# Mutating a nanobody against a bacterial rhodanese domain-containing protein

The target, a bacterial rhodanese domain-containing protein: MTKKISPDELAELIDNAQNFVLIDTLPRTAYDEGHLPGAISIVSDEILIRAPREVPDRGKMIVVYCASAVCQRAGLAAERLESLGYTNVLHYVDGKRGWLDSGRELEAS

The starting nanobody, numbered sequentially along its chain: EVQLLESGGGEVQPGGSLRLSCAASGFTVSTNAVHWYRQAPGKQREWVSTIIGQGLTLYASSVKGRFTISRDNAKNTLYLQMSSLRAEDTAVYYCAKIKRAGYILPILVYWGQGTLVTVKP

None of these binders was made or tested; structures and outcomes alike are predictions.

## I98P/A101P

Does I98P/A101P weaken or strengthen association with the target? It is predicted to weaken it greatly. In the binder's CDR3 loop, I98 lies against target N16, A17 and Q18, while A101 has no stable contact. The variant cannot be placed reliably on the target. Prolines may restrict the loop's shape, though neither can be blamed individually. The starting design remains the incumbent, the best so far.

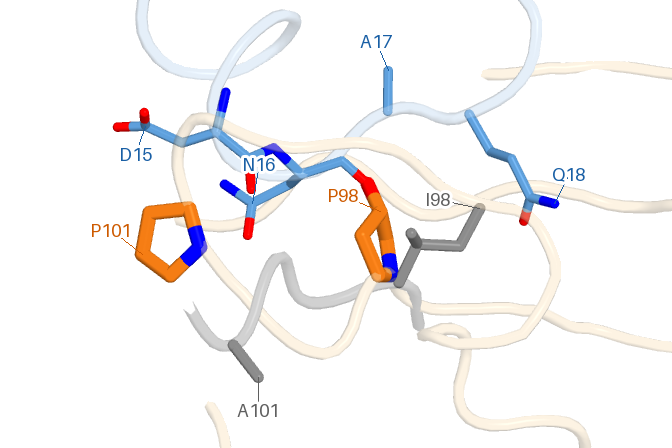
I98P/A101P with target D15, N16, A17 and Q18, showing old side chains in gray, new ones in orange and target residues in blue. Each close-up shows one of several predicted models, with close polar atoms joined by dashes; some don't hold up in repeat predictions, and the text doesn't count them.

## I52L/I104Y

Is I52L/I104Y expected to strengthen, weaken or preserve binding? It strengthens it greatly, by this estimate. In CDR2, L52 keeps isoleucine's contacts with target E9 and L13 and adds E12 on the same helix. In CDR3, I104 has no regular partner, whereas Y104 hydrogen-bonds to target E107. Either mutation could be responsible, and both carry forward in the new incumbent.

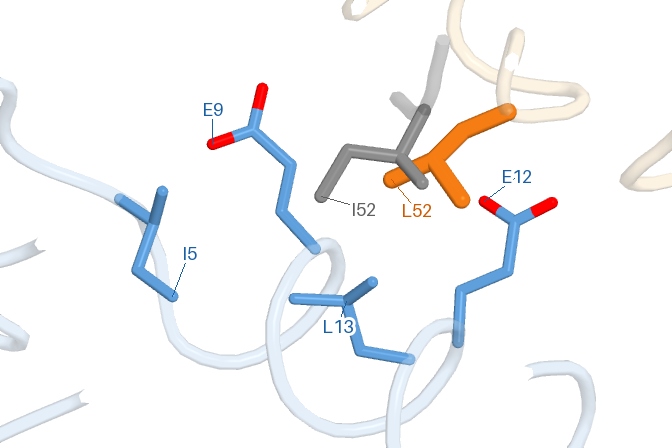
I52L with target I5, E9, E12 and L13.

## G53T

Does G53T improve complementarity at the interface? No, predicted binding is about unchanged. This CDR2 glycine hydrogen-bonds to target E12 through its backbone. Threonine keeps that bond and adds side-chain bonding and packing, but neighboring binder Q54 loses hydrogen bonds to target D8 and E12. The changes may cancel, and glycine stays.

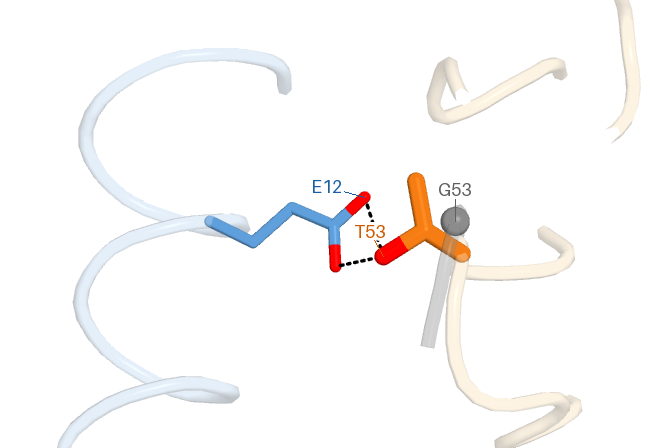
G53T with target E12.

## Y103D/Y104R

Does Y103D/Y104R weaken or strengthen the association? Neither, in the prediction. Binder Y103 rests on target P37 and binder Y104 bonds to target E107, while their charged replacements find no lasting partners. These CDR3 contacts therefore look dispensable, although the incumbent keeps both tyrosines.

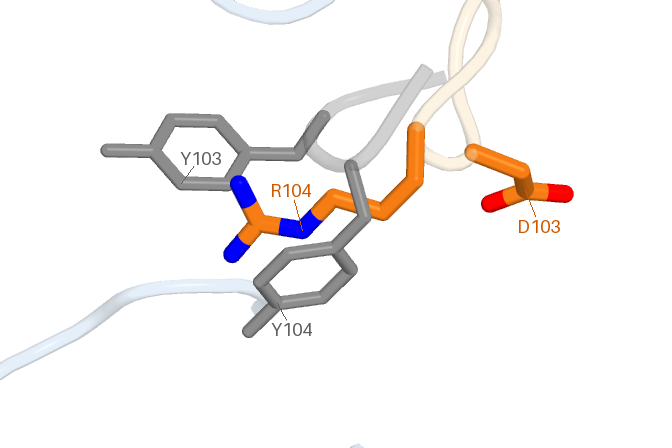
Y103D/Y104R, with the old binder laid onto the new pose and no target residue close enough to draw.

## Q54H/R100M

What is the best estimate for Q54H/R100M: stronger, weaker or preserved binding? Much weaker, as computed. In CDR2, Q54 hydrogen-bonds to target E12 and the backbone of D8. In CDR3, R100 meets target D15 through packing and a backbone bond. The variant has no trustworthy placement, perhaps because both loops are disturbed at once.

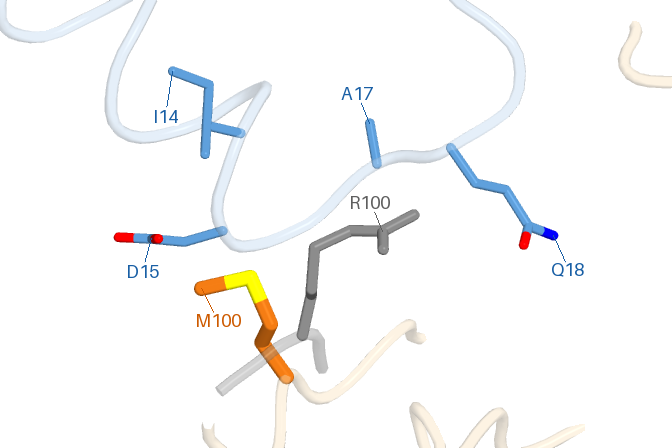
R100M laid onto the earlier design's pose, with target I14, D15, A17 and Q18.

## L52Y/I107T

Does L52Y/I107T make the surfaces fit better? No, predicted binding worsens sharply. Binder L52 sits against target E9, E12 and L13, while I107 in CDR3 only grazes target Q18. Tyrosine may be too bulky beside the helix, but with paired mutations and no reliable structure, the cause remains open.

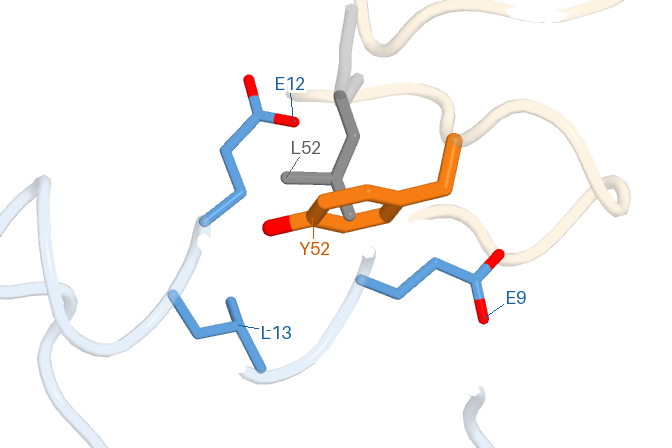
L52Y with target E9, E12 and L13.

## I98T

Does I98T loosen or tighten the association? It is predicted to tighten it. Isoleucine at this CDR3 position only packs against target N16 and Q18. Threonine, which carries a hydroxyl, touches N16 and hydrogen-bonds to both its backbone and its side chain.

Nearby, binder R100 gains a salt bridge to target D15, and binder I107 settles against target D15 and N16, although binder H35 loses its bond to the N16 backbone. A small polar residue seems to suit this polar helix end. I98T joins I52L/I104Y in the incumbent.

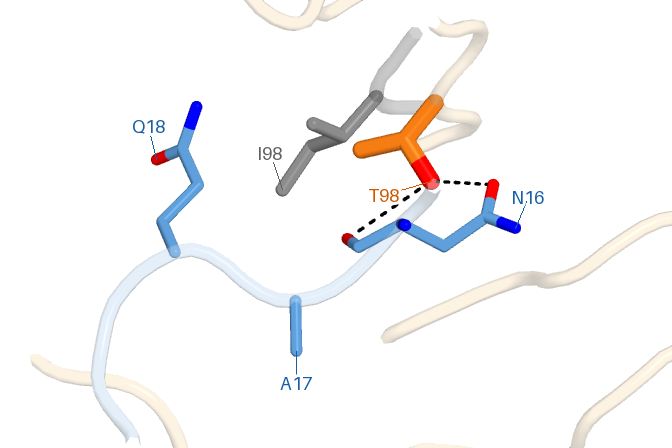
I98T with target N16, A17 and Q18.

## A33E/I107N

Should A33E/I107N strengthen, weaken or preserve binding? It weakens it greatly, by this estimate. In CDR1, A33 touches target N16, while binder I107 lies across target D15, N16 and Q18. The variant yields no dependable complex. Glutamate could crowd the acidic helix and asparagine could give up useful packing, but this trial cannot separate the two.

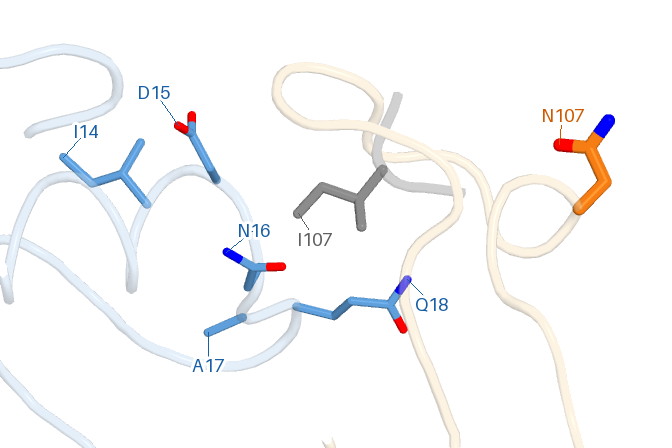
I107N laid onto the earlier design's pose, with target I14, D15, N16, A17 and Q18.

## G53T alongside T98

With binder T98 in place, does G53T improve complementarity? No, predicted binding stays about the same. Threonine again adds bonding and packing with target E12, while binder Q54 again gives up contacts, including its bond to the target's D8 backbone. The neighbors appear to compete for this stretch of helix, and the incumbent stands.

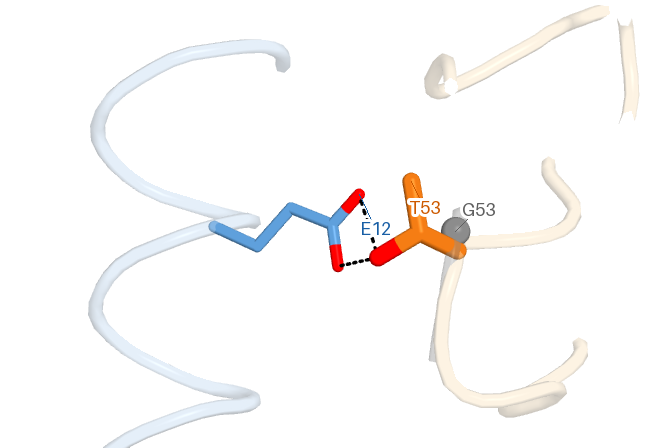
G53T with target E12.

## I107W

Does I107W weaken or strengthen the association? It is predicted to weaken it. Tryptophan keeps isoleucine's contacts with target D15, N16 and Q18 and adds A17. However, binder T98 loses a hydrogen bond to target N16, and binder R100 loses its salt bridge. The large ring seems to gain packing at the expense of its neighbors' polar contacts.

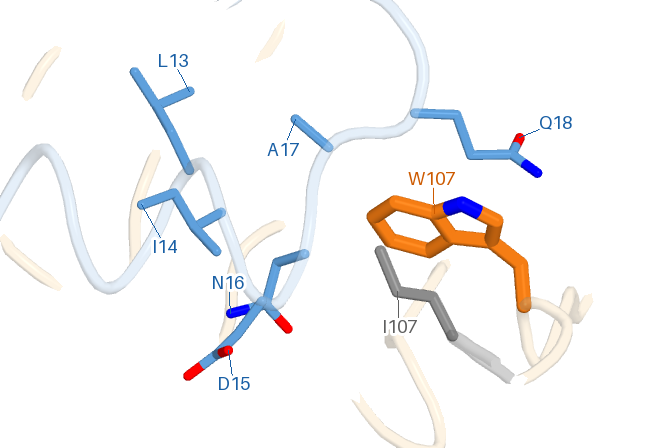
I107W with target L13, I14, D15, N16, A17 and Q18.

## Q54S

Is Q54S likely to strengthen, weaken or preserve binding? It weakens it, by this estimate. Binder Q54 spans a turn of the target helix, bonding to the D8 backbone and to E12 while resting against D8 and E9. Serine bonds and packs with E9 alone, and is probably too short to bridge the same distance.

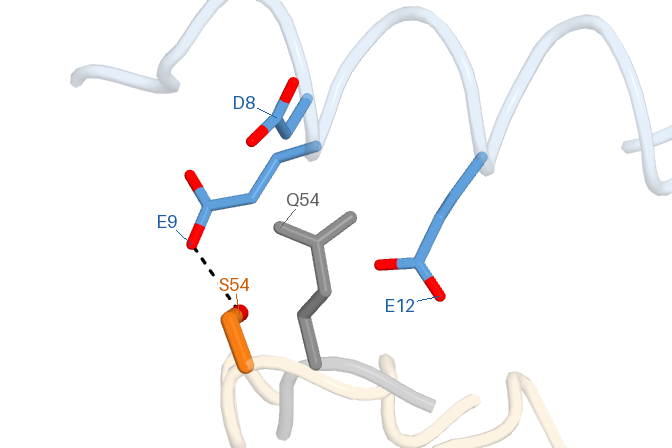
Q54S with target D8, E9 and E12.

## Q54N

Does Q54N improve the fit? No, predicted binding is far worse. Asparagine retains glutamine's amide on a chain one carbon shorter, which may misplace it for bonding to target D8 and E12. No reliable structure emerges, so contacts cannot explain why it costs more than serine.

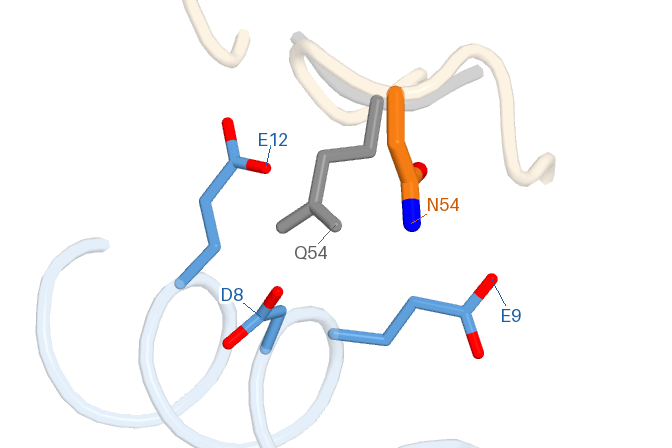
Q54N laid onto the earlier design's pose, with target D8, E9 and E12.

## G53R/I107G

Does G53R/I107G loosen or tighten the association? It loosens it greatly in the prediction. Binder R53 keeps the backbone bond to target E12 and adds a salt bridge, but binder Q54 loses its bonds to target D8 and E12. Glycine at binder 107 also gives up the packing against target D15, N16 and Q18. Either loss could outweigh the new charge pair.

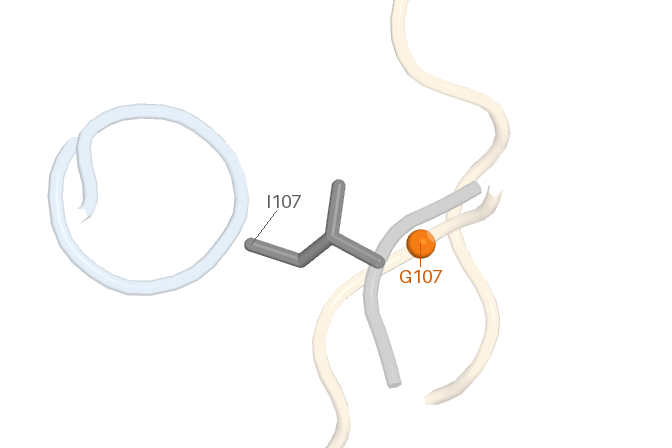
I107G, with the old binder laid onto the new pose and no target residue close enough to draw.

## K99V

Would K99V strengthen, weaken or preserve binding? It preserves it, by this estimate. This CDR3 lysine only brushes target D15 and N16, and valine brushes N16 alone, so there is probably little to lose. Binder Y103 gains a bond to target E107 without evident benefit, and the incumbent keeps lysine.

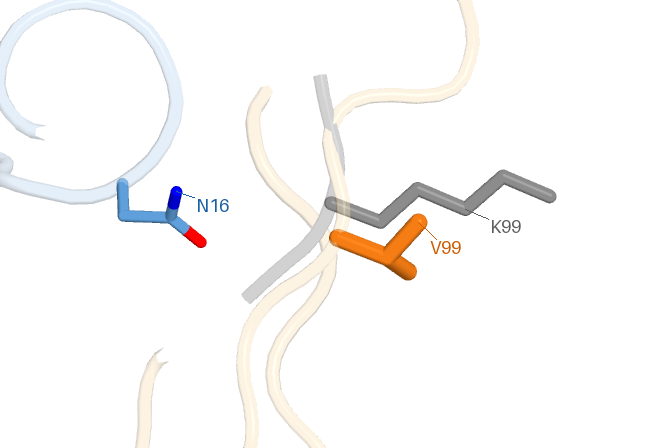
K99V with target N16.

## L58Y

Does L58Y improve complementarity? No, predicted binding falls steeply. In CDR2, L58 nestles against target M61 and L90, a hydrophobic patch in a largely polar site. Tyrosine's ring and hydroxyl may be too large or too polar there, though the variant's placement is too uncertain to tell.

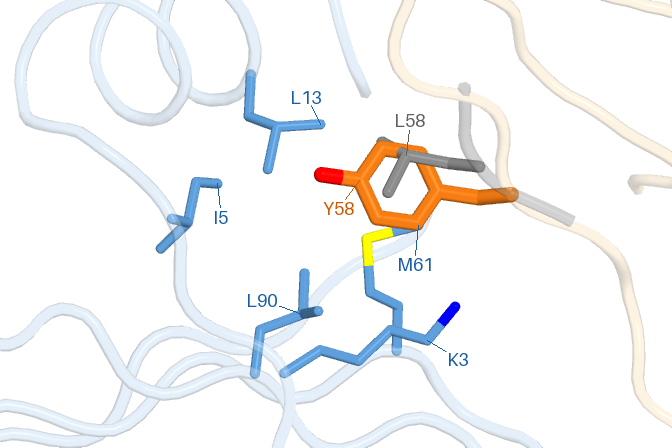
L58Y with target K3, I5, L13, M61 and L90.

## A33S

Does A33S weaken or strengthen the association? It is predicted to weaken it greatly. Serine keeps alanine's packing against target N16 and adds hydrogen bonds to target E12 and N16, so the contacts do not explain the loss. One possibility is that the new bonds fail to repay the cost of stripping water from these polar groups.

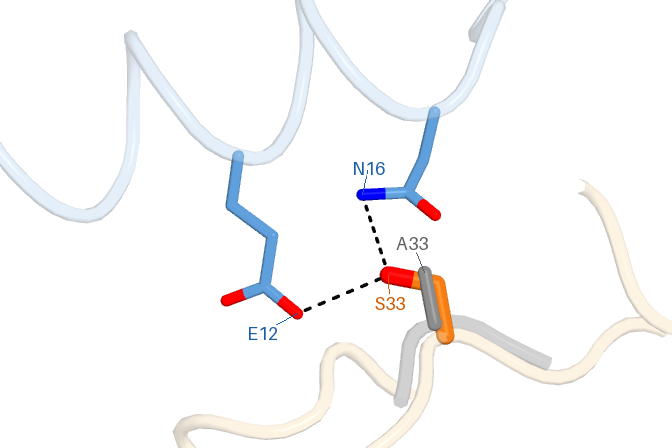
A33S with target E12 and N16.

## I107E

What is the estimate for I107E: stronger, weaker or preserved binding? Weaker, as computed. Isoleucine covers target D15, N16 and Q18, whereas glutamate holds no lasting contact, perhaps because D15 repels it. Binder R100 also loses its bond to the target's I14 backbone, and binder T98 its packing against target N16.

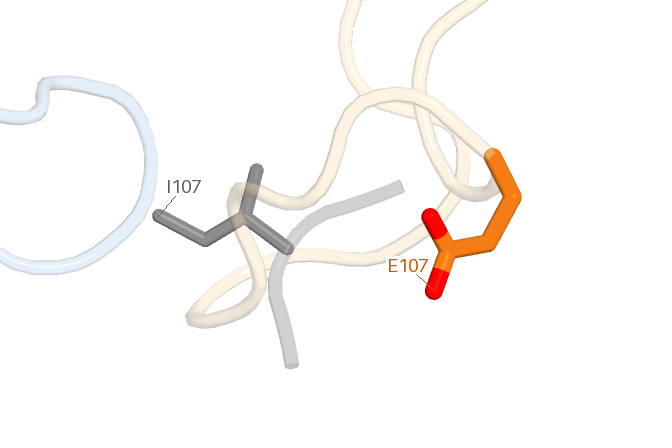
I107E, with the old binder laid onto the new pose and no target residue close enough to draw.

## R100M

Does R100M on its own improve the fit? No, predicted binding worsens. Methionine still lies against target D15, but lacks arginine's salt bridge to it and its hydrogen bond to the target's I14 backbone. Binder I107 also loses touch with target D15 and N16. Arginine's charged tip appears to supply something that a long side chain alone cannot.

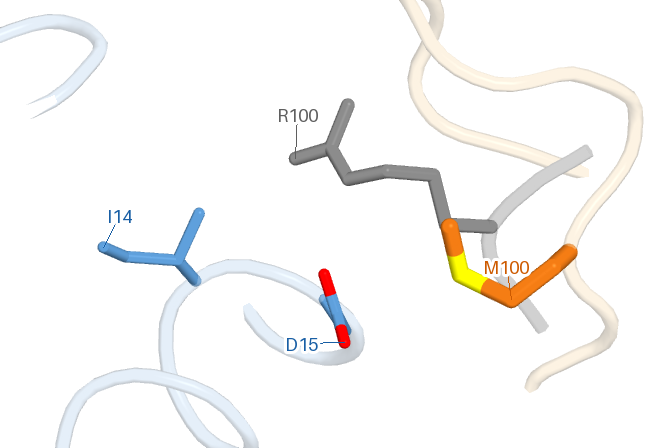
R100M with target I14 and D15.

## A33N

Does A33N weaken or strengthen the association? It weakens it greatly in the prediction. Alanine fits against target N16, while the asparagine variant cannot be positioned with confidence. Together with the serine result, this suggests that binder position 33 has little tolerance for added size or polarity.

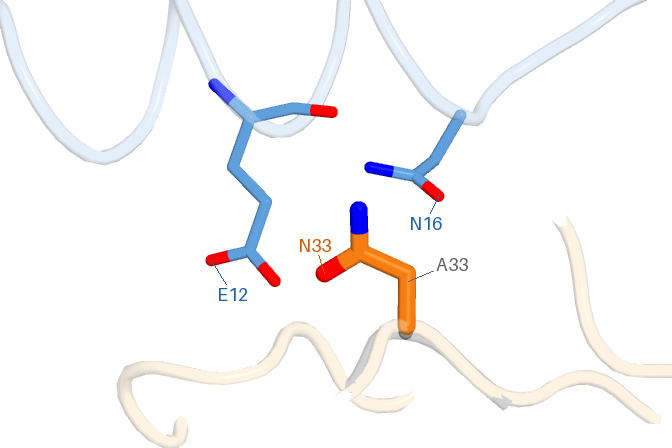
A33N laid onto the earlier design's pose, with target E12 and N16.

## I52L/I98T/I104Y

The best design of the series carries I52L/I98T/I104Y. It is predicted to bind far better than the start, with a confidently modelled interface.

Its sequence: EVQLLESGGGEVQPGGSLRLSCAASGFTVSTNAVHWYRQAPGKQREWVSTILGQGLTLYASSVKGRFTISRDNAKNTLYLQMSSLRAEDTAVYYCAKTKRAGYYLPILVYWGQGTLVTVKP

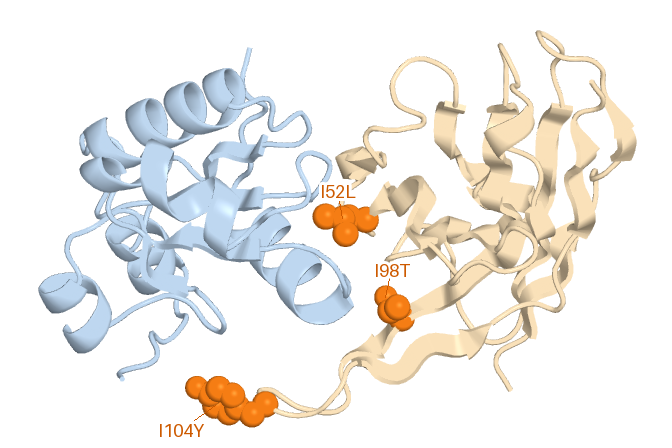
The whole I52L/I98T/I104Y complex, with the target pale blue, the binder pale orange and the mutated side chains as orange spheres.

## What this target wants from a binder

The predictions favor a binder that holds the target helix from D8 to N16 with both CDR2 and CDR3. In CDR2, they favor glutamine at 54, bonding to target D8 and E12, over the shorter serine or asparagine. Glycine suffices at 53, where larger residues cost Q54 some of its bonds. Leucine suits 52, although its benefit is never isolated from I104Y, and also 58, against target M61 and L90. Binder W47, T57, Y59, S61 and K64 add contacts outside the helix that no trial tests.

At the helix end, the predictions favor a small hydrogen-bonding threonine at binder 98 for target N16, a positive arginine at 100 for target D15, and a medium-sized hydrophobic isoleucine at 107. Binder 33 does best as alanine, while 99, 103 and 104 appear more tolerant.

They disfavor polar replacements at binder 33, tyrosine at 58, tryptophan or glutamate at 107, and paired prolines at 98 and 101. An added contact tends to bring no predicted gain when it costs binder Q54, T98 or R100 their polar bonds.